# Nanobody design review: ribosomal protein uS15

The target was small ribosomal subunit protein uS15.

Target sequence: MSITPERKQEMIKDYATKEGDTGSPEVQVAILTERITNLTEHFKIHKKDNHSRRGLLMMVSQRRRLLDYLKGKNVKRYEDLIGRLGIRK

Starting nanobody, numbered sequentially rather than by an antibody scheme: QLQLVETGGGLVKPGGSLRLSCVVSGFKVRNWAMAWVRQAPGKELEWVSSIHSFFSIIYYEDSVKGRFTISTDNAKNTLYLQMSSLKPEDTAVYYCARGALRTPDADYWGQGTQVTVSS

Backbone model:
């Protein structure tokens, strides 16, 4: 699922930890969260799309790895991010 | 400085409606998981509904589905809970909470607003 350039800039603006930070774990997790949400809605409509289901599982795994990385680097940033996204489990 | 201020509670008859508001300062409601959590007299906190406006995520606890509607006005930085078909068991203090999605475990809380559903 593609994200428009405008939407991506919104995520960068809102989730960057400092200005110009386009690659932080926070921004990457926000982008993945958008893609996961979009694909989950797609799957509800196209229930037999096993390719989309596999893609969803891969993105959820990738987001978990980024969150684990952030938790190891800075617990406070990790706690803030999961609170922002509401993904406390 | 973060602030969440609930208003709109009151006394209403069964079957009635109320609209709760939570005016937020110190952060943009659009960018955070936001929730309504309630506590009935003598009971533990019960999660009611959550919204993440940026990602278009909305959840409801089963007992309020079809009766309550959560929403935001991002321009006014305000969270709402439209309650209809109210029942006596909806009587509680209703809290606006930040950082909660399907759980009463949140990082910031408002002061709460009392909702009383009684004949």
């Amino acid at each position: 699922m593609s994200i428009t350039p405008e939407r991506k800039q919104e995520m960068i603006k809102d989730y960057a930890t400092k200005e110009g930070d386009t690659g932080s774990p926070e921004v990457q997790v926000a982008i993945l969260t958008e893609r996961i949400t979009n694909l989950t809605e797609h799957f509800k409509i196209h229930k037999k799309d096993n390719h989309s289901r596999r893609g969803l599982l891969m993105m959820v795994s990738q987001r978990r790895r980024l969150l684990d990385y952030l938790k190891g680097k800075n617990v406070k940033r990790y706690e803030d991010l999961i609170g922002r996204l509401g993904i406390r489990k | 400085q973060l602030q969440l201020v609930e208003t709109g509670g009151g006394l209403v008859k069964p079957g009635g409606s109320l609209r709760l508001s939570c005016v937020v300062s110190g952060f943009k409601v659009r960018n955070w998981a936001m929730a309504w959590v309630r506590q009935a007299p003598g009971k533990e906190l019960e999660w009611v509904s959550s919204i993440h406006s940026f990602f278009s995520i909305i959840y409801y606890e089963d007992s309020v589905k079809g009766r309550f509607t959560i929403s935001t006005d991002n321009a006014k930085n305000t969270l709402y809970l439209q309650m209809s078909s109210l029942k006596p068991e909806d009587t509680a203090v209703y809290y606006c909470a930040r950082g909660a999605l399907r759980t009463p475990d949140a990082d910031y809380w408002g002061q709460g607003t009392q909702v009383t559903v009684s004949s």

The structures and binding effects described here, however plausible, were computed and not measured.

## CDR2 positions 52 and 57

Round 1 changed H to N at position 52 of the binder, and there was reason to expect stronger binding. H52 had rested against target L85 and hydrogen-bonded to the backbone of target R84. The smaller N52 bonded to the backbones of both. The binder's CDR1 also gained backbone hydrogen bonds, from N31 to target R84 and from A33 to target G83. A compact amide probably let both loops settle more closely around this helix end. The variant became the baseline.

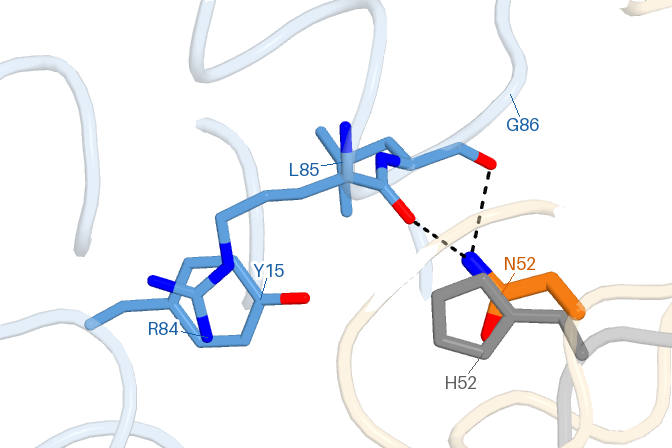
H to N at position 52, with the old side chain in gray, the new one in orange, and target Y15, R84, L85 and G86 in blue. Throughout, dashed lines are the polar contacts of just the one model drawn; some don't hold up in repeat predictions, and the text doesn't count them.

When round 2 put I to L at position 57 into the binder, predicted affinity held about level. I57 had only grazed target T33 and T37, whereas L57 sat against T37, and binder R102 no longer lay near the similarly charged target R88. Neither change brought a clear benefit, so I57 was kept.

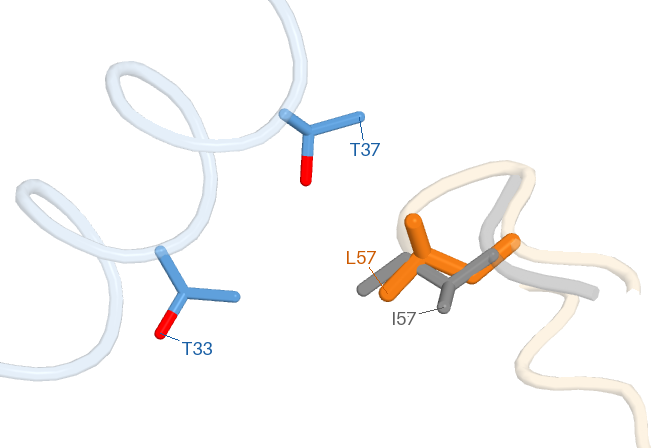
I to L at position 57, beside target T33 and T37.

## CDR1 and CDR2 against the target helices

Round 3 combined N to P at position 31 with F to L at position 55, and the predicted effect on affinity was severely detrimental. Binder F55 had lain against target Y15, A30, T33, E34 and L85, while the backbone of N31 had bonded to target R84. The variant could not be placed reliably on the target. Proline may have strained CDR1, or leucine may have covered too little of the ring's site. Neither mutation was kept.

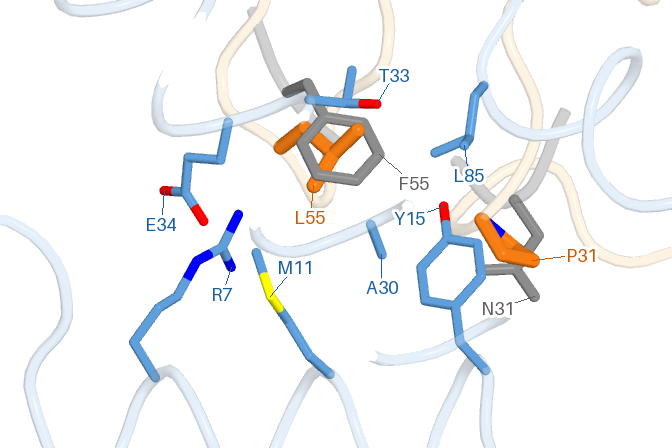
N to P at position 31 and F to L at position 55, with target Y15, A30, T33, E34 and L85.

Round 4 paired N to D at position 31 with F to R at position 54, and there was reason to expect far weaker binding. Binder F54 had spread across target R7, E10, M11, D14 and Y15, with a backbone hydrogen bond to R7. No dependable complex emerged for the variant, which was dropped. Arginine may have been a poor substitute for the ring despite the nearby acids, or the new aspartate may have been repelled by them.

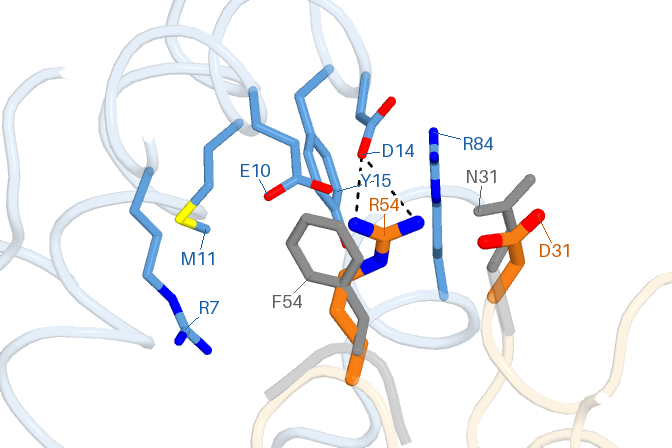
N to D at position 31 and F to R at position 54, with target R7, E10, D14, Y15 and R84.

When round 5 introduced N to E at position 31 and F to K at position 55, predicted affinity fell steeply. The binding geometry became uncertain, and the baseline stood. Lysine might in principle have paired with target E34, but it also brought a charge to where F55 had covered target Y15, A30 and L85. That possible cost could not be separated from the effect of E31.

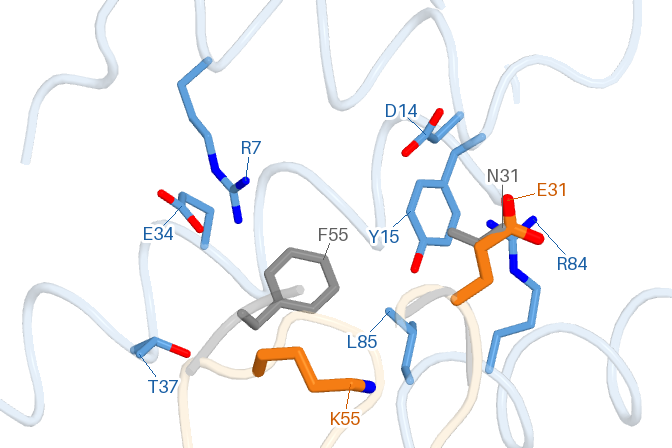
N to E at position 31 and F to K at position 55, overlaid on the earlier pose near target D14, Y15, E34 and L85.

Round 6 changed only F to P at position 55, with a strongly detrimental effect on modelled affinity. No trustworthy arrangement was found, so a mutation here was enough by itself to unsettle the predicted interface. Proline probably could not span the helices as phenylalanine had, and it may also have distorted CDR2. F55 stayed.

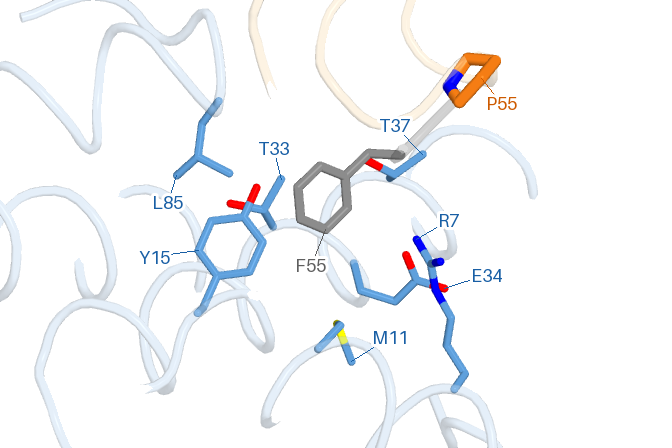
F to P at position 55, overlaid on the earlier pose among target Y15, T33, E34 and L85.

Round 7 tried N to R at position 52, which was expected to make binding much weaker. N52 had bonded to the backbone of target R84 and L85, but the arginine variant had no well-defined placement. Since both histidine and asparagine had been accommodated, the long, charged side chain may simply have lacked room. N52 was retained.

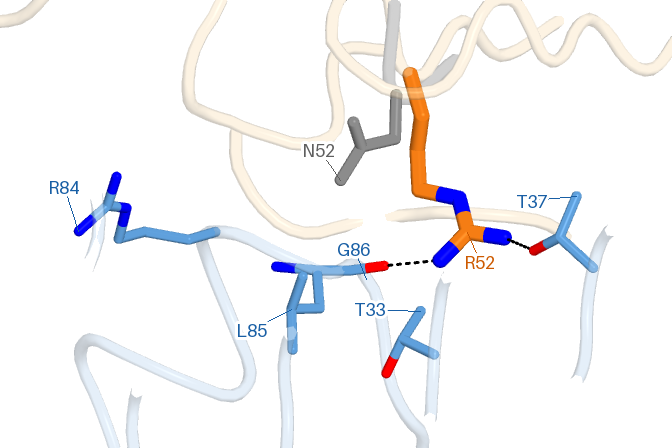
N to R at position 52, with target T33, T37, R84, L85 and G86.

When round 8 put A to T at position 33 and F to Q at position 54 into the binder, computed affinity dropped sharply. A33 had made main-chain hydrogen bonds to the backbone of target G83 and R84, and F54 had covered the target's first helix. The new contacts could not be established. Branched threonine might have crowded the backbone pairing, while glutamine removed an aromatic surface. The pair was discarded.

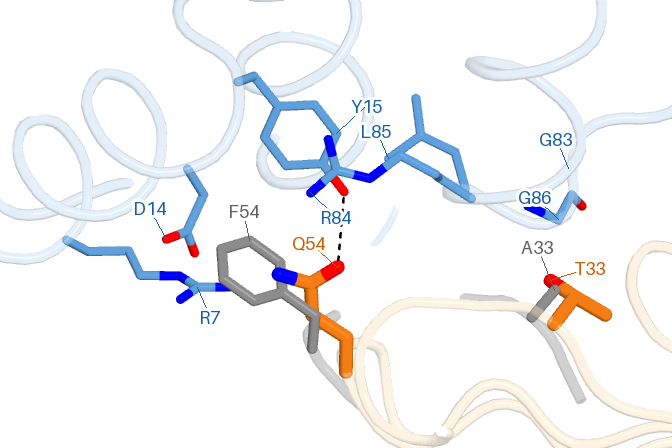
A to T at position 33 and F to Q at position 54, with target R7, D14, Y15, G83 and R84.

## The surface around target M11, D14 and Y15

Round 9 combined F to H at position 54 with F to K at position 55, and the expected effect on affinity was highly detrimental. Both phenylalanines had touched target Y15, and without them the model gave no reliable complex. Histidine kept a ring, though a smaller and more polar one, and lysine added charge. Loss of hydrophobic contact was a likely cause, but neither position could be singled out. The baseline was unchanged.

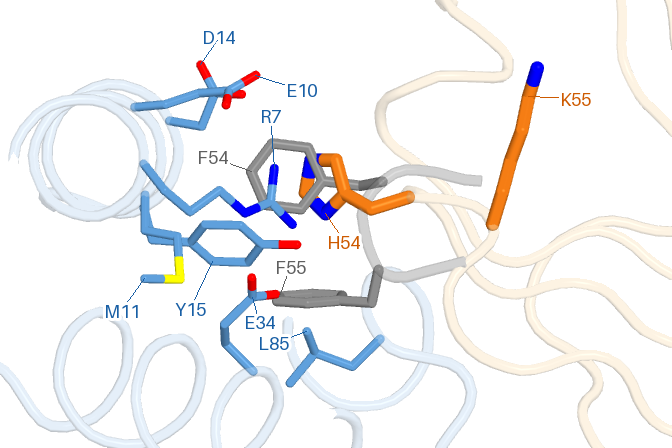
F to H at position 54 and F to K at position 55, overlaid on the earlier pose by target M11, D14, Y15, E34 and L85.

Round 10 tested F to Q at position 54 alone, and there was reason to expect far weaker binding. The binder's placement was again unresolved, and the mutation was dropped. A flexible, polar amide apparently could not replace a flat ring against target M11 and Y15. This mutation was enough to account for round 8, which left the effect of T33 in the binder unknown.

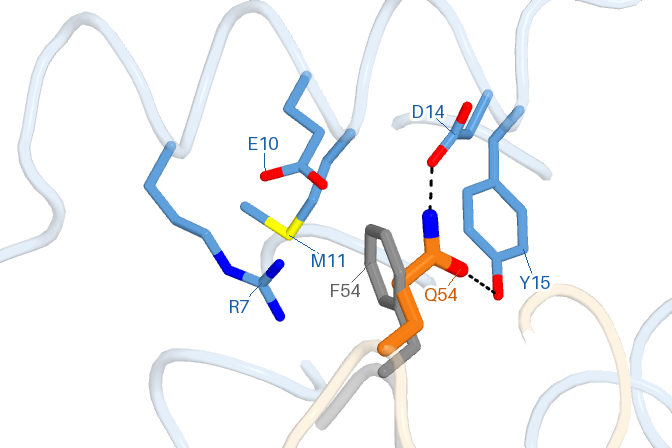
F to Q at position 54, facing target R7, E10, M11, D14 and Y15.

When round 11 introduced N to M at position 31 and F to W at position 54, predicted affinity fell. W54 preserved the contacts of F54, while M31 leaned on target D14 and Y15 in place of the backbone bond to target R84. Binder N52 lost its bond to target L85, and binder L101 lost contact with target I87. Added bulk may have shifted the loops, but the contacts did not reveal which mutation was responsible. Neither was carried forward.

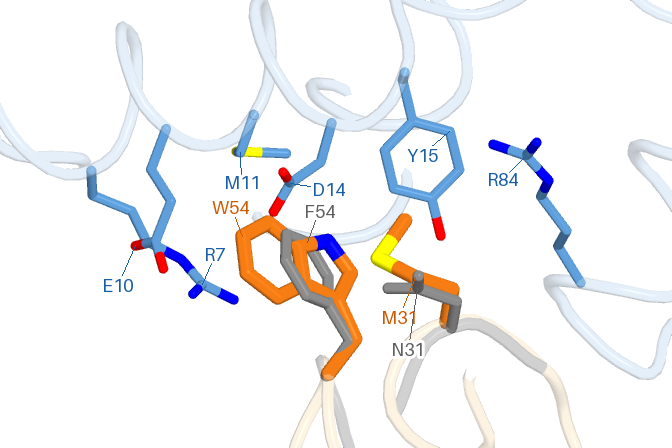
N to M at position 31 and F to W at position 54, with target R7, M11, D14, Y15 and R84.

Round 12 changed F to Y at position 54, and the predicted effect on affinity was beneficial. Y54 kept the backbone bond to target R7, still lay against R7, M11, D14 and Y15, and added a hydrogen bond to D14. Its contact with target E10 disappeared, as did that of binder L101 with target I87. Offering a hydroxyl to the carboxylate while preserving the six-membered ring probably outweighed those losses. Y54 joined N52 in the baseline.

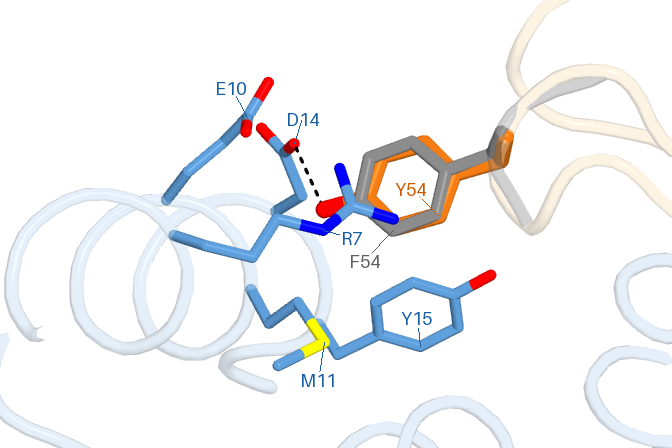
F to Y at position 54, facing target R7, E10, M11, D14 and Y15.

## The target's C-terminal region and neighboring contacts

Round 13 paired W to E at position 32 with D to Q at position 105, and much weaker binding was expected. Binder W32 had rested on target D80, G83 and R84, and D105 in CDR3 had formed a salt bridge with target K89. The variant yielded no credible binding mode and was set aside. It replaced a ring with a negative charge near D80 and also neutralized the salt-bridge partner, and either could have contributed.

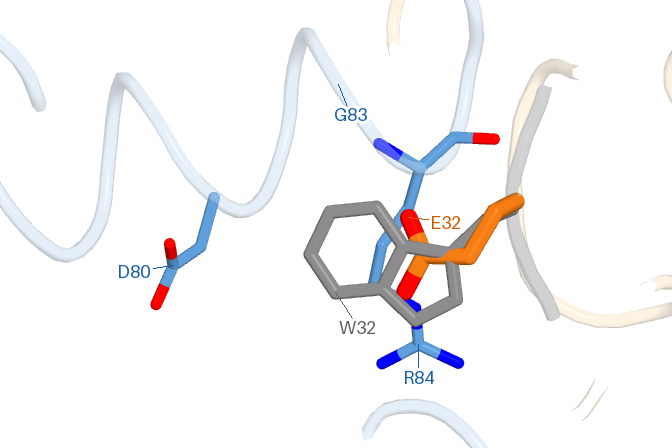
W to E at position 32, overlaid on the earlier pose beside target D80, G83 and R84.

When round 14 put N to L at position 31 and W to Y at position 32 into the binder, predicted affinity rose. L31 touched target D14 and gave up the backbone bond to target R84. Y32 covered the same residues as W32 and added a hydrogen bond to target D80. Binder R30 no longer sat near the positively charged target R7, although N52 lost its bond to target L85. The new hydroxyl bond, the leucine contact and reduced repulsion could each have helped, so neither mutation earned sole credit. Both entered the baseline.

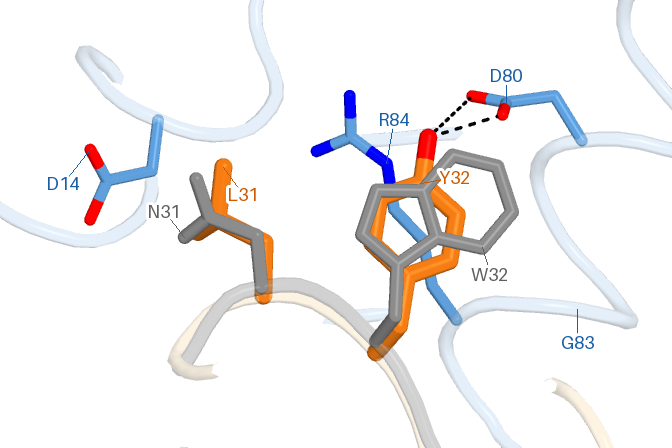
N to L at position 31 and W to Y at position 32, with target D14, D80, G83 and R84.

Round 15 combined A to Q at position 33 with I to H at position 57, and the computed effect on affinity was detrimental. Q33 retained the main-chain bonds to target G83 and R84 and also reached G86. H57 hydrogen-bonded to target T37, against which I57 had by then settled. These contacts did not explain the decline, though stripping water from the polar side chains may have cost more than it returned. A33 and I57 stayed.

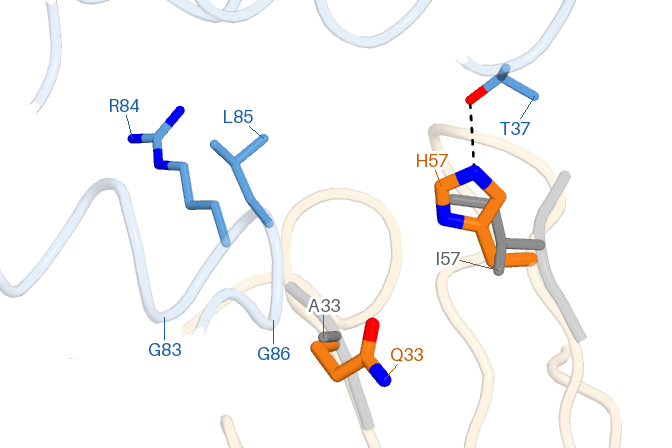
A to Q at position 33 and I to H at position 57, with target T37, G83, R84 and G86.

Round 16 tried Y to Q at position 32 with Y to K at position 54, and there was reason to expect far weaker binding. The tyrosines had supplied ring contacts and hydrogen bonds to target D80 and D14, respectively. The variant could not be positioned with any certainty and was dropped. Flexible polar side chains probably could not reproduce that packing, although their separate effects were not tested.

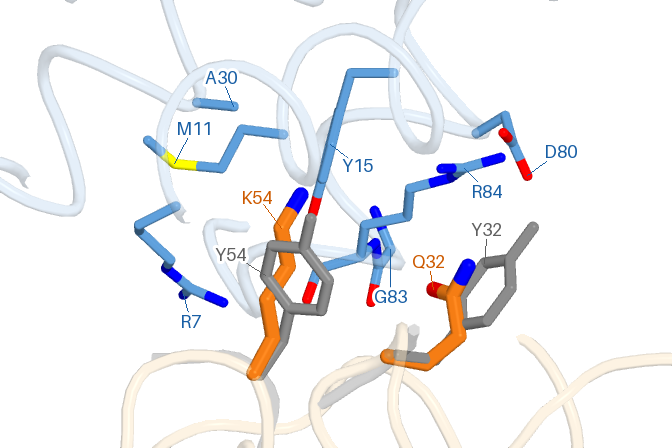
Y to Q at position 32 and Y to K at position 54, overlaid on the earlier pose near target M11, Y15, D80 and R84.

## The interface as a whole

The best design came from round 14 and was predicted to bind far better than the starting nanobody. It carried N to L at position 31, W to Y at position 32, H to N at position 52 and F to Y at position 54.

Final sequence: QLQLVETGGGLVKPGGSLRLSCVVSGFKVRLYAMAWVRQAPGKELEWVSSINSYFSIIYYEDSVKGRFTISTDNAKNTLYLQMSSLKPEDTAVYYCARGALRTPDADYWGQGTQVTVSS

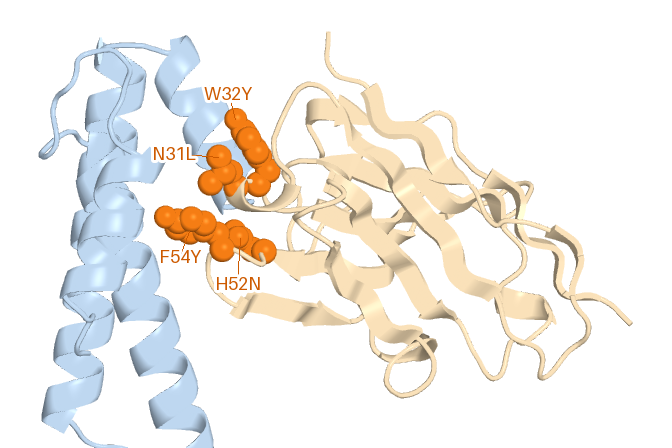
The whole final complex, with the target in pale blue, the binder in pale orange and the side chains that differ from the start as orange spheres.

The predictions favored an interface carried by aromatic side chains at binder positions 32, 54 and 55. Tyrosine suited positions 32 and 54, where a ring could lie on a helix and offer its hydroxyl to target D80 or D14. That benefit was isolated only at position 54, since Y32 arrived together with L31. Phenylalanine at position 55 bridged target Y15, the helix bearing A30 to E34, and L85.

Near the backbone of target G83 and R84, the predictions favored compact binder residues: asparagine at position 52 and alanine at position 33, the latter bonding through its main chain. Around this core, binder R30 formed a salt bridge with target D14, which L31 also touched. I57 met target T37, L101 met target L85 and G86, and D105 met target R88.

The clearest choices to avoid, each tested alone, were arginine at position 52, glutamine at position 54 and proline at position 55. More broadly, every variant that put a non-aromatic residue at position 32, 54 or 55 was predicted to bind far more weakly, even when its charge looked complementary to the target.